# Designing a minibinder against the ferric uptake regulation protein

A tryptophan stands out at this site on the ferric uptake regulation protein of Pseudomonadota. It sits on a strand, beside a helical surface rich in arginine. Our starting design is a helical minibinder of 68 residues. All structures and outcomes here are computed, and none is measured.

Target: MPTVRTSAVAPESLIAGRGARATRARIRALGVLLAAREALTHHGIERRLKHGRDVDRVTLYRVLEWLVEQGLAHKVAGDDRVWRYSAAGHGKGPAGGHPHAHFECSDCGRVVCLENAPVPAIALPRGFRRREVEVTVKGRCGACLK

Starting binder: DNSRYEKIDQLFRLVFDMMDKLGISGDKKDKILKKVNKLVDKYDLDDKREFRIVLEEIIEIIERIARE

Predicted structure:
């Protein structure tokens, strides 16, 4: 479709691209993450799932861990030490896609994905090898500034 | 109030972190997750004494199953 941007990829296609079975739970959970503009806790994902009772708590934890293992999702702990999940971007990258920045609200703990923010190249000392880059911008969100 | 859900997430984070550090996978992982799931539904996680009991039982469950 000439009108489809590269960021509009169906969850089933992303899962199939990993050579894996696209179970209903995997499709639905990845779909929630792709639609969200913020990193979501397990409970936040559960609330967004259609017929949330169709995916029990343990199954959802297993699916989220699997999505992270496949590079389809990232997980990050906020200051409250609760995992939050976001989609890993748009690509077929062997290492789970492109790094991106997150905003964390110091007041409410909301974590927002900054999908379009550039992640700068950072020079390393000689002999050091980069494994990952994680960028977090901290401040207060619009809701908390009221 | 989301306090109970936040506590459940914290407990499962502990479980996954411990299983990862201990190299637990496959059927042992599934067994631990099922036992912890029943455990967190059994107790009042807002009660400090009961929360401590849950933490102690989670550690015991993981250590016992890890030996196998």
């Amino acid at each position: 479709m000439p009108t489809v941007r590269t960021s509009a990829v169906a969850p089933e296609s992303l899962i199939a691209g990993r050579g894996a079975r696209a179970t209903r739970a995997r499709i639905r959970a990845l779909g929630v993450l792709l639609a969200a503009r913020e990193a979501l806790t397990h409970h936040g994902i559960e609330r967004r799932l259609k017929h949330g009772r169709d995916v029990d708590r343990v199954t959802l934890y297993r699916v989220l861990e699997w999505l992270v293992e496949q590079g389809l999702a990232h997980k990050v702990a906020g200051d409250d030490r609760v995992w939050r999940y976001s989609a890993a971007g748009h690509g077929k990258g062997p290492a789970g896609g492109h790094p991106h920045a997150h905003f964390e609200c110091s007041d409410c703990g909301r974590v927002v994905c900054l999908e379009n923010a550039p992640v700068p190249a950072i020079a390393l000392p000689r002999g050091f090898r980069r494994r990952e880059v994680e960028v977090t911008v901290k401040g207060r969100c619009g809701a908390c500034l009221k | 109030d989301n306090s109970r859900y936040e506590k459940i997430d914290q407990l499962f984070r502990l479980v996954f972190d411990m299983m990862d550090k201990l190299g637990i996978s496959g059927d042992k992982k599934d067994k631990i997750l099922k036992k912890v799931n029943k455990l967190v539904d059994k107790y009042d996680l807002d009660d400090k004494r009961e929360f401590r009991i849950v933490l102690e039982e989670i550690i015991e469950i993981i250590e016992r199953i890890a030996r196998e």

The binder's first helix runs past the target's His43, Arg57, Tyr61 and Trp83, while its second faces Arg57, Val58 and Arg62. Each variant carries edits to the template, meaning the best design so far, and is compared with it.

## The first helix against Tyr61 and Trp83

One would expect F12P/R13N to bind far more weakly than the template. The binder's Phe12 rests against the target's Arg57 and Tyr61, and its Arg13 lies along Arg81 and Trp83, hydrogen-bonding to the Arg81 backbone. The variant has no reliable predicted placement. Proline removes a ring and tends to break helices, a plausible cause, though shortening Arg13 may also contribute.

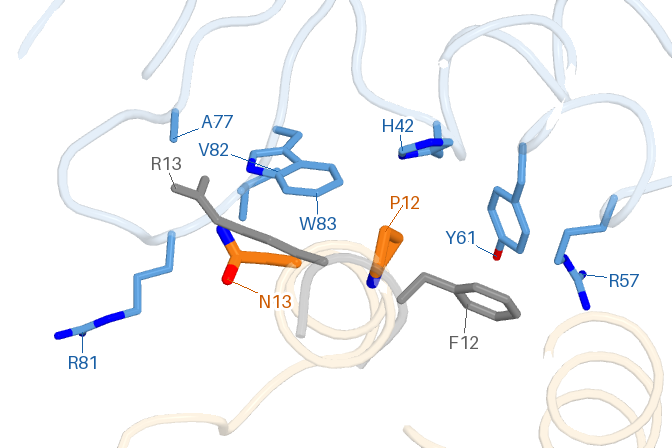
F12P/R13N near the target's Arg57, Tyr61, Arg81 and Trp83, with old side chains gray, new ones orange and target residues blue. The close-ups each come from a single predicted structure, whose polar contacts are dashed; the text counts only contacts that most of the models share.

The predicted binding call for Y5Q/F16Y is a loss. Gln5 still meets the target's His43, as tyrosine did. Tyr16 keeps the phenylalanine's contacts with the target's Tyr61 and Glu65 but leaves Trp83. The binder's Gln10 gains a hydrogen bond to the target's Asp80 backbone, which apparently cannot offset the smaller side chain at 5, the added hydroxyl at 16, or both.

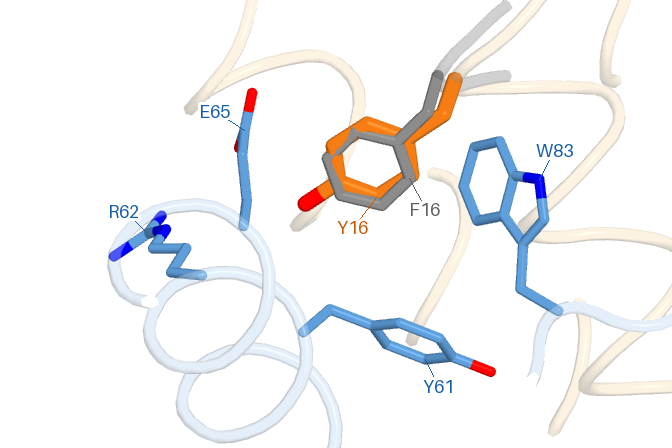
F16Y with the target's Tyr61, Arg62, Glu65 and Trp83.

R13Q/D30V appears to have little effect on predicted binding. Gln13 gives up the target's Arg81 but stays against Trp83 and hydrogen-bonds to it. On the second helix, Val30 only grazes the target's Arg62, where aspartate made a salt bridge. The binder's Gln10 again finds the Asp80 backbone, while its Phe16 leaves Trp83. Gains and losses may cancel, and the starting design remains the template.

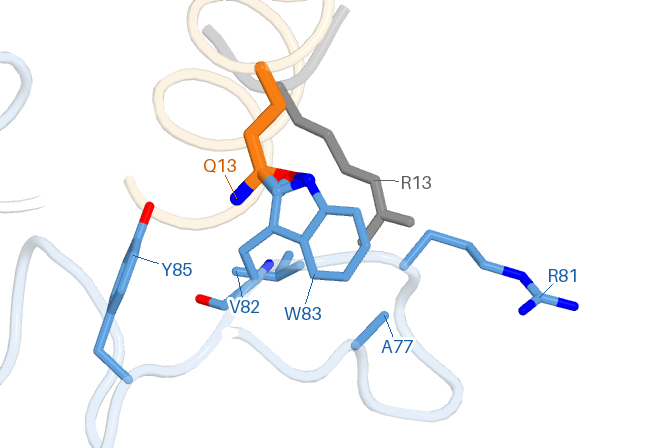
R13Q with the target's Ala77, Arg81, Val82 and Trp83.

Per the model, R13Y/L33Y probably leaves recognition of the target about as it is. Tyr13 trades arginine's hydrogen bond for a broad contact with the target's Ala77, Arg81, Val82 and Trp83. Tyr33 keeps leucine's place against Val58 and Arg62 and adds a hydrogen bond to Glu65. Among other shifts, the binder's Asp9 loses its bond to the target's Tyr61. Added contacts do not guarantee a better design, and neither edit is kept.

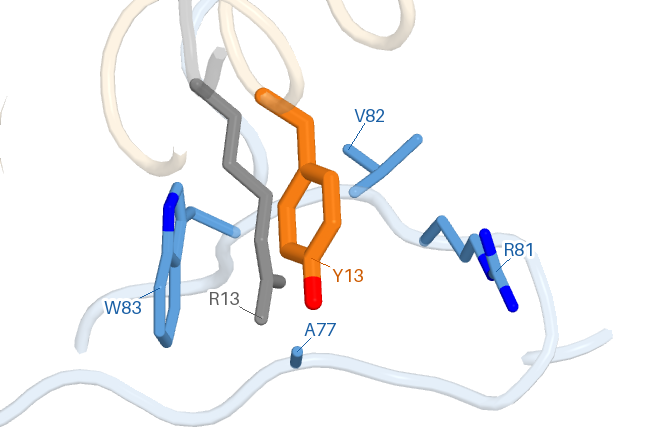
R13Y with the target's Ala77, Arg81, Val82 and Trp83.

One would expect D9I/F12Y to bind far more weakly. In the template, the binder's Asp9 hydrogen-bonds to the target's Tyr61 and touches Val82. Isoleucine cannot make that bond, and tyrosine adds a hydroxyl to the ring lying against Arg57 and Tyr61. No dependable complex emerges, so there are no new contacts to read.

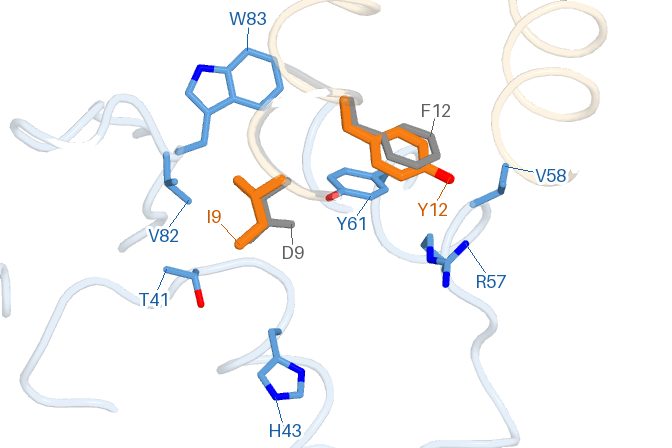
D9I/F12Y laid onto the template's pose, near the target's His43, Arg57, Tyr61 and Val82.

The predicted binding call for D9T/F12Q is a large loss, again without a trustworthy pose. Threonine lacks the charge of the binder's Asp9, and glutamine replaces the flat, nonpolar face of Phe12 with a flexible amide. Every variant so far without a reliable pose alters position 12, which suggests that it matters, although each carries another edit too.

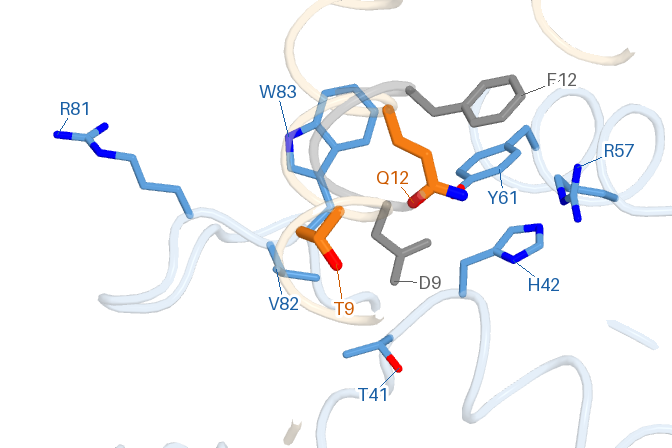
D9T/F12Q laid onto the template's pose, near the target's Arg57, Tyr61, Val82 and Trp83.

N2E/R13F appears to improve predicted binding. The binder's Asn2 has no steady partner, whereas Glu2 hydrogen-bonds to the target's His43 and forms a salt bridge with Arg47. Phe13 exchanges arginine's backbone bond for a ring spread over the target's Ala77, Arg81, Val82 and Trp83. The binder's Gln10 bonds to the Asp80 backbone and Asn37 settles against Arg57, while Asp9 loses Tyr61 and Phe16 loses Trp83.

An acid suits the basic patch, and a neutral ring suits the largely nonpolar strand surface. Tyrosine covers the same strand residues without a net gain for its variant, however, so we cannot credit the ring alone. Both edits enter the template.

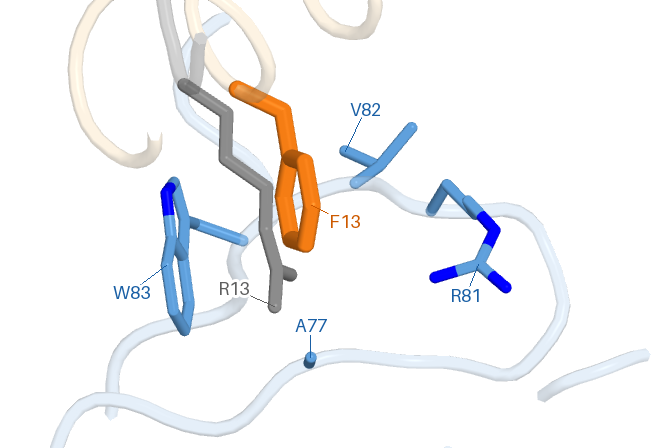
R13F with the target's Ala77, Arg81, Val82 and Trp83.

Per the model, E6L/F12Y probably impairs recognition. The binder's Glu6 has no steady contact in this template, and leucine merely brushes the target's Asp80 and Val82. Tyr12 meets Arg57 and Tyr61 just as phenylalanine does, and the binder's Asp9 even gains hydrogen bonds to Tyr61 and the His43 backbone. These contacts do not explain the loss, though F12Y has now featured in two unfavorable pairs.

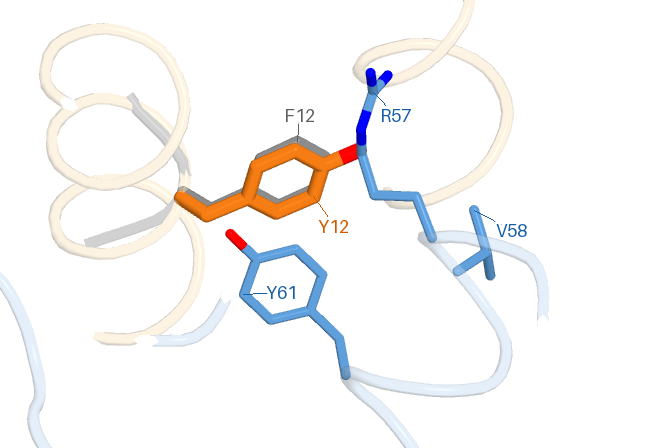
F12Y with the target's Arg57, Val58 and Tyr61.

## The helix bearing Arg57, Tyr61 and Arg62

One would expect N37Q/D41E to bind far more weakly. Each edit lengthens a side chain on the binder's second helix by one methylene. Gln37 keeps asparagine's hydrogen bond and contact with the target's Arg57 but loses Val58. Glu41 makes no steady contact, so aspartate's salt bridge to Arg57 disappears. The chemical groups are unchanged, which suggests that reach and geometry matter here.

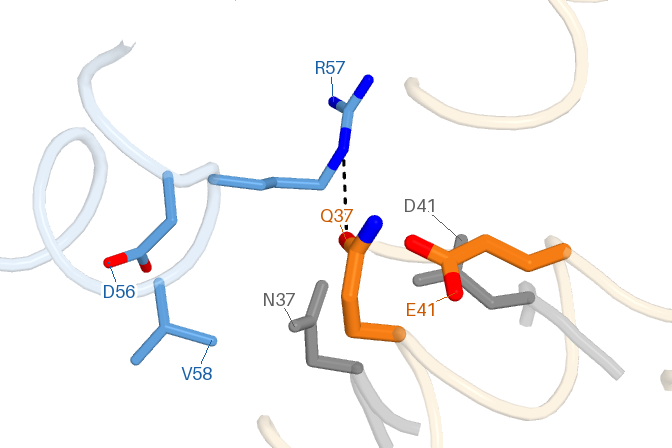
N37Q/D41E with the target's Asp56, Arg57 and Val58.

The predicted binding call for F16D/K34R is a gain. The binder's Phe16 lies against the target's Tyr61 and Glu65. Asp16 still touches Tyr61, now hydrogen-bonds to it and to Trp83, and forms a salt bridge with Lys75. Aromatic neighbors can be polar partners: the tyrosine hydroxyl and tryptophan NH both donate to a carboxylate. The binder's Leu33 also reaches Tyr61, and its Asp9 bonds to the His43 backbone.

There are possible costs. Asp16 sits near the target's acidic Glu65, and Arg34 brings positive charge close to Arg62, which lysine only skimmed. The network around Asp16 is the likelier source of the gain, though no variant separates the edits. Both join the template.

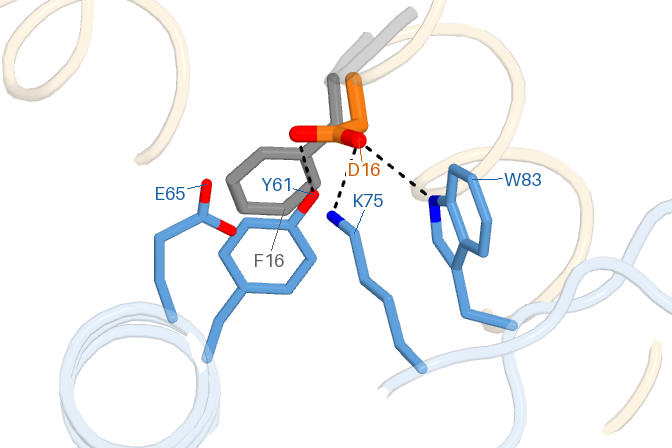
F16D with the target's Tyr61, Glu65, Lys75 and Trp83.

D30T/D44S appears to leave predicted binding about the same. By now the binder's Asp30 only skims the target's Arg62, and threonine does likewise. Position 44, in a binder loop, has no steady partner as either aspartate or serine. These acids seem to contribute little, and the template stands.

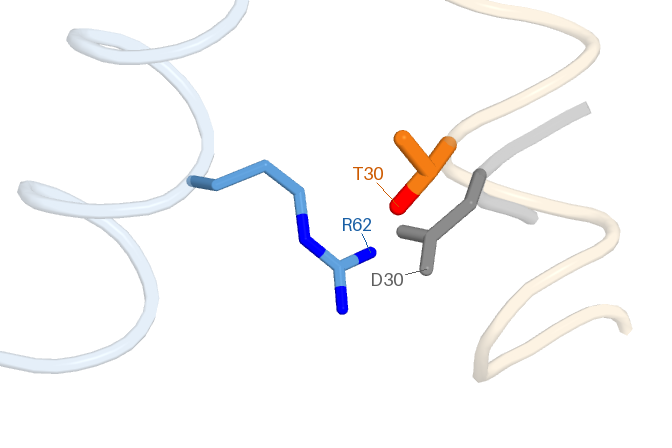
D30T with the target's Arg62.

## Contacts around His43, Arg57 and the strands

Per the model, Y5H/L45S probably leaves recognition intact. His5 takes over tyrosine's contact with the target's His43, so a smaller ring seems adequate. Loop position 45 has no steady target contact before or after. The target's Arg57 loses the binder's Ile8 but picks up Val40 and a salt bridge from Asp44. With no net benefit, neither edit is kept.

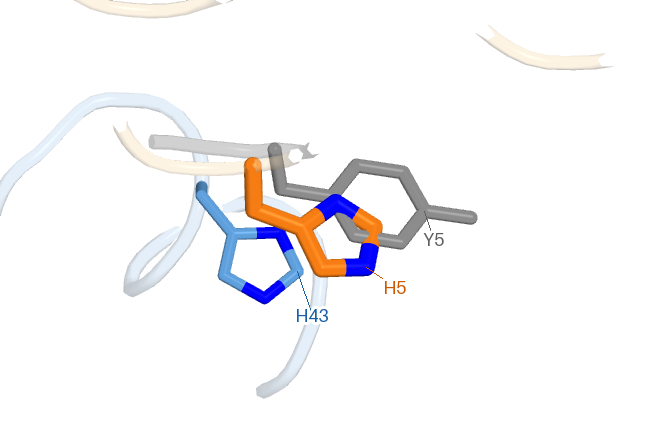
Y5H with the target's His43.

One would expect D27K/D41N to bind about as tightly as the template. The binder's position 27 makes no steady contact with either charge. Asn41 replaces aspartate's salt bridge to the target's Arg57 with a hydrogen bond. Set beside the earlier glutamate, this suggests that a short polar side chain matters more at 41 than a negative charge. The template is unchanged.

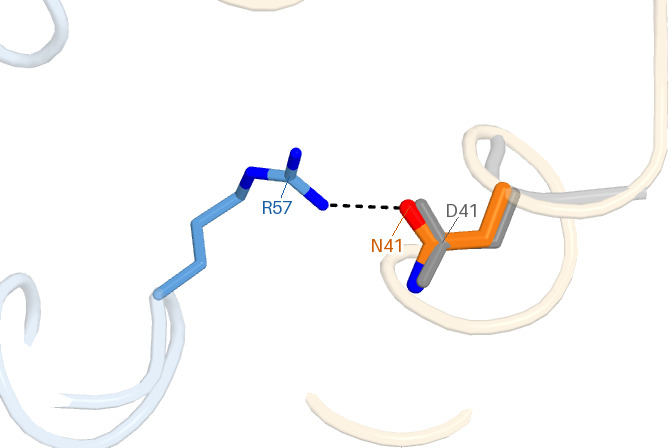
D41N with the target's Arg57.

The predicted binding call for Y5L/F13L is a large loss. Leu5 still touches the target's His43, and Leu13 retains Arg81, Val82 and Trp83 but no longer reaches Ala77. Although the binder's Asp9 and Gln10 gain contacts, its Asp16 and Leu33 both lose the target's Tyr61. Swapping these flat rings for branched side chains may shift how the binder sits, disturbing residues that were never edited.

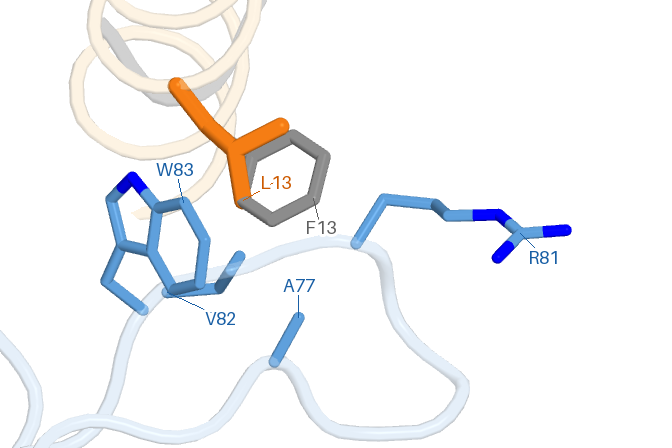
F13L with the target's Ala77, Arg81, Val82 and Trp83.

E2H/I8Q appears to impair predicted binding. His2 holds neither glutamate's hydrogen bond to the target's His43 nor its salt bridge with Arg47. Gln8 still lies against the target's Arg57, though it is more polar than isoleucine. The result fits a useful role for the binder's Glu2, with the edit at 8 a possible contributor to the loss.

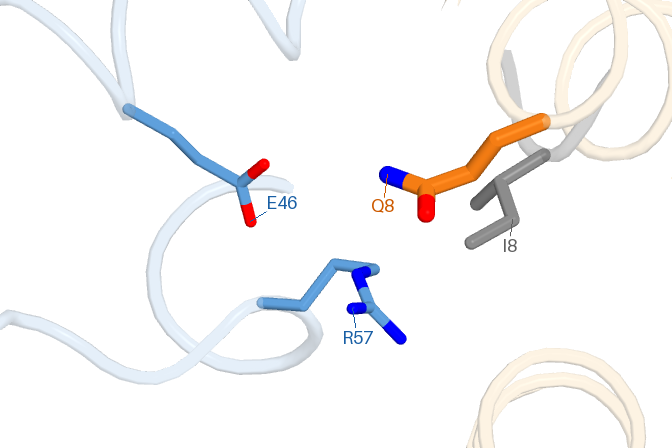
I8Q with the target's Glu46 and Arg57.

Per the model, Y5H/L55R probably leaves recognition much as it is. His5 again keeps tyrosine's contact with the target's His43, this time adding a hydrogen bond. Position 55, on the binder's third helix, has no steady target contact as leucine or arginine. Histidine again looks tolerable at 5 without offering an advantage, and the template stays.

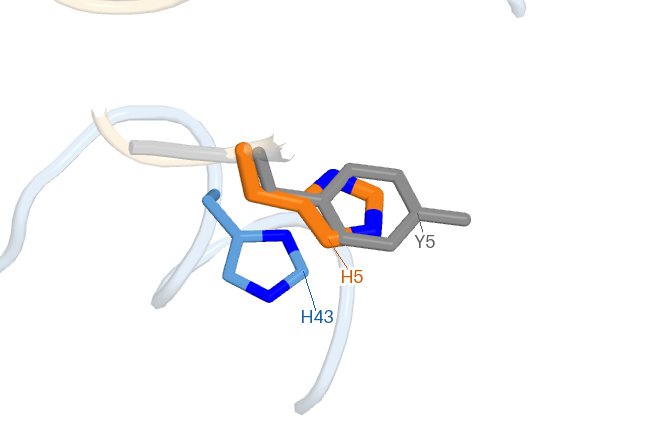
Y5H with the target's His43.

## The whole interface

The best design carries N2E/R13F/F16D/K34R. It is predicted to bind far better than the starting design, with a confidently modelled interface that also includes a salt bridge from the binder's Lys29 to the target's Glu65.

Final binder: DESRYEKIDQLFFLVDDMMDKLGISGDKKDKILRKVNKLVDKYDLDDKREFRIVLEEIIEIIERIARE

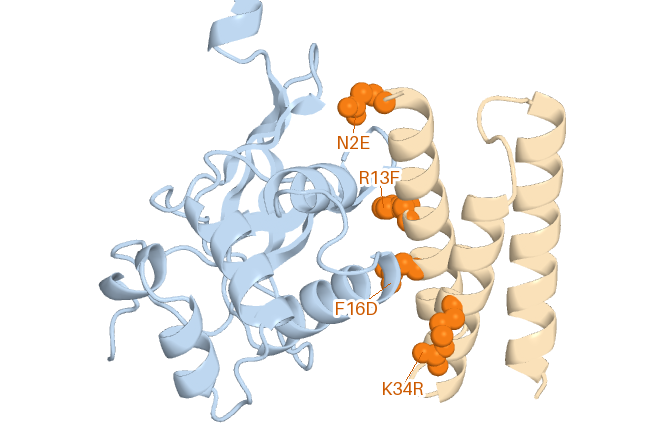
The final complex, with the target pale blue, the binder pale orange and side chains that differ from the start shown as orange spheres.

Because the edits come in pairs, preferences at single positions are inferences. Along the binder's first helix, the predictions favor glutamate at 2 for the target's His43 and Arg47, and tyrosine or histidine at 5 against His43. They favor phenylalanine at 12 against Arg57 and Tyr61, an aromatic ring at 13 across Ala77, Arg81, Val82 and Trp83, and aspartate at 16 among Tyr61, Lys75 and Trp83. Ile8 and Asp9 are worth keeping, as every variant that replaces either fares worse.

On the second helix, the predictions favor short polar side chains facing the target's Arg57: asparagine at 37, and aspartate or asparagine at 41. Binder positions 27, 30, 44, 45 and 55 tolerate the substitutions tried. The changes to avoid are replacing Phe12, even with tyrosine, removing the acid at 2, putting leucine at both 5 and 13, and lengthening the pair at 37 and 41.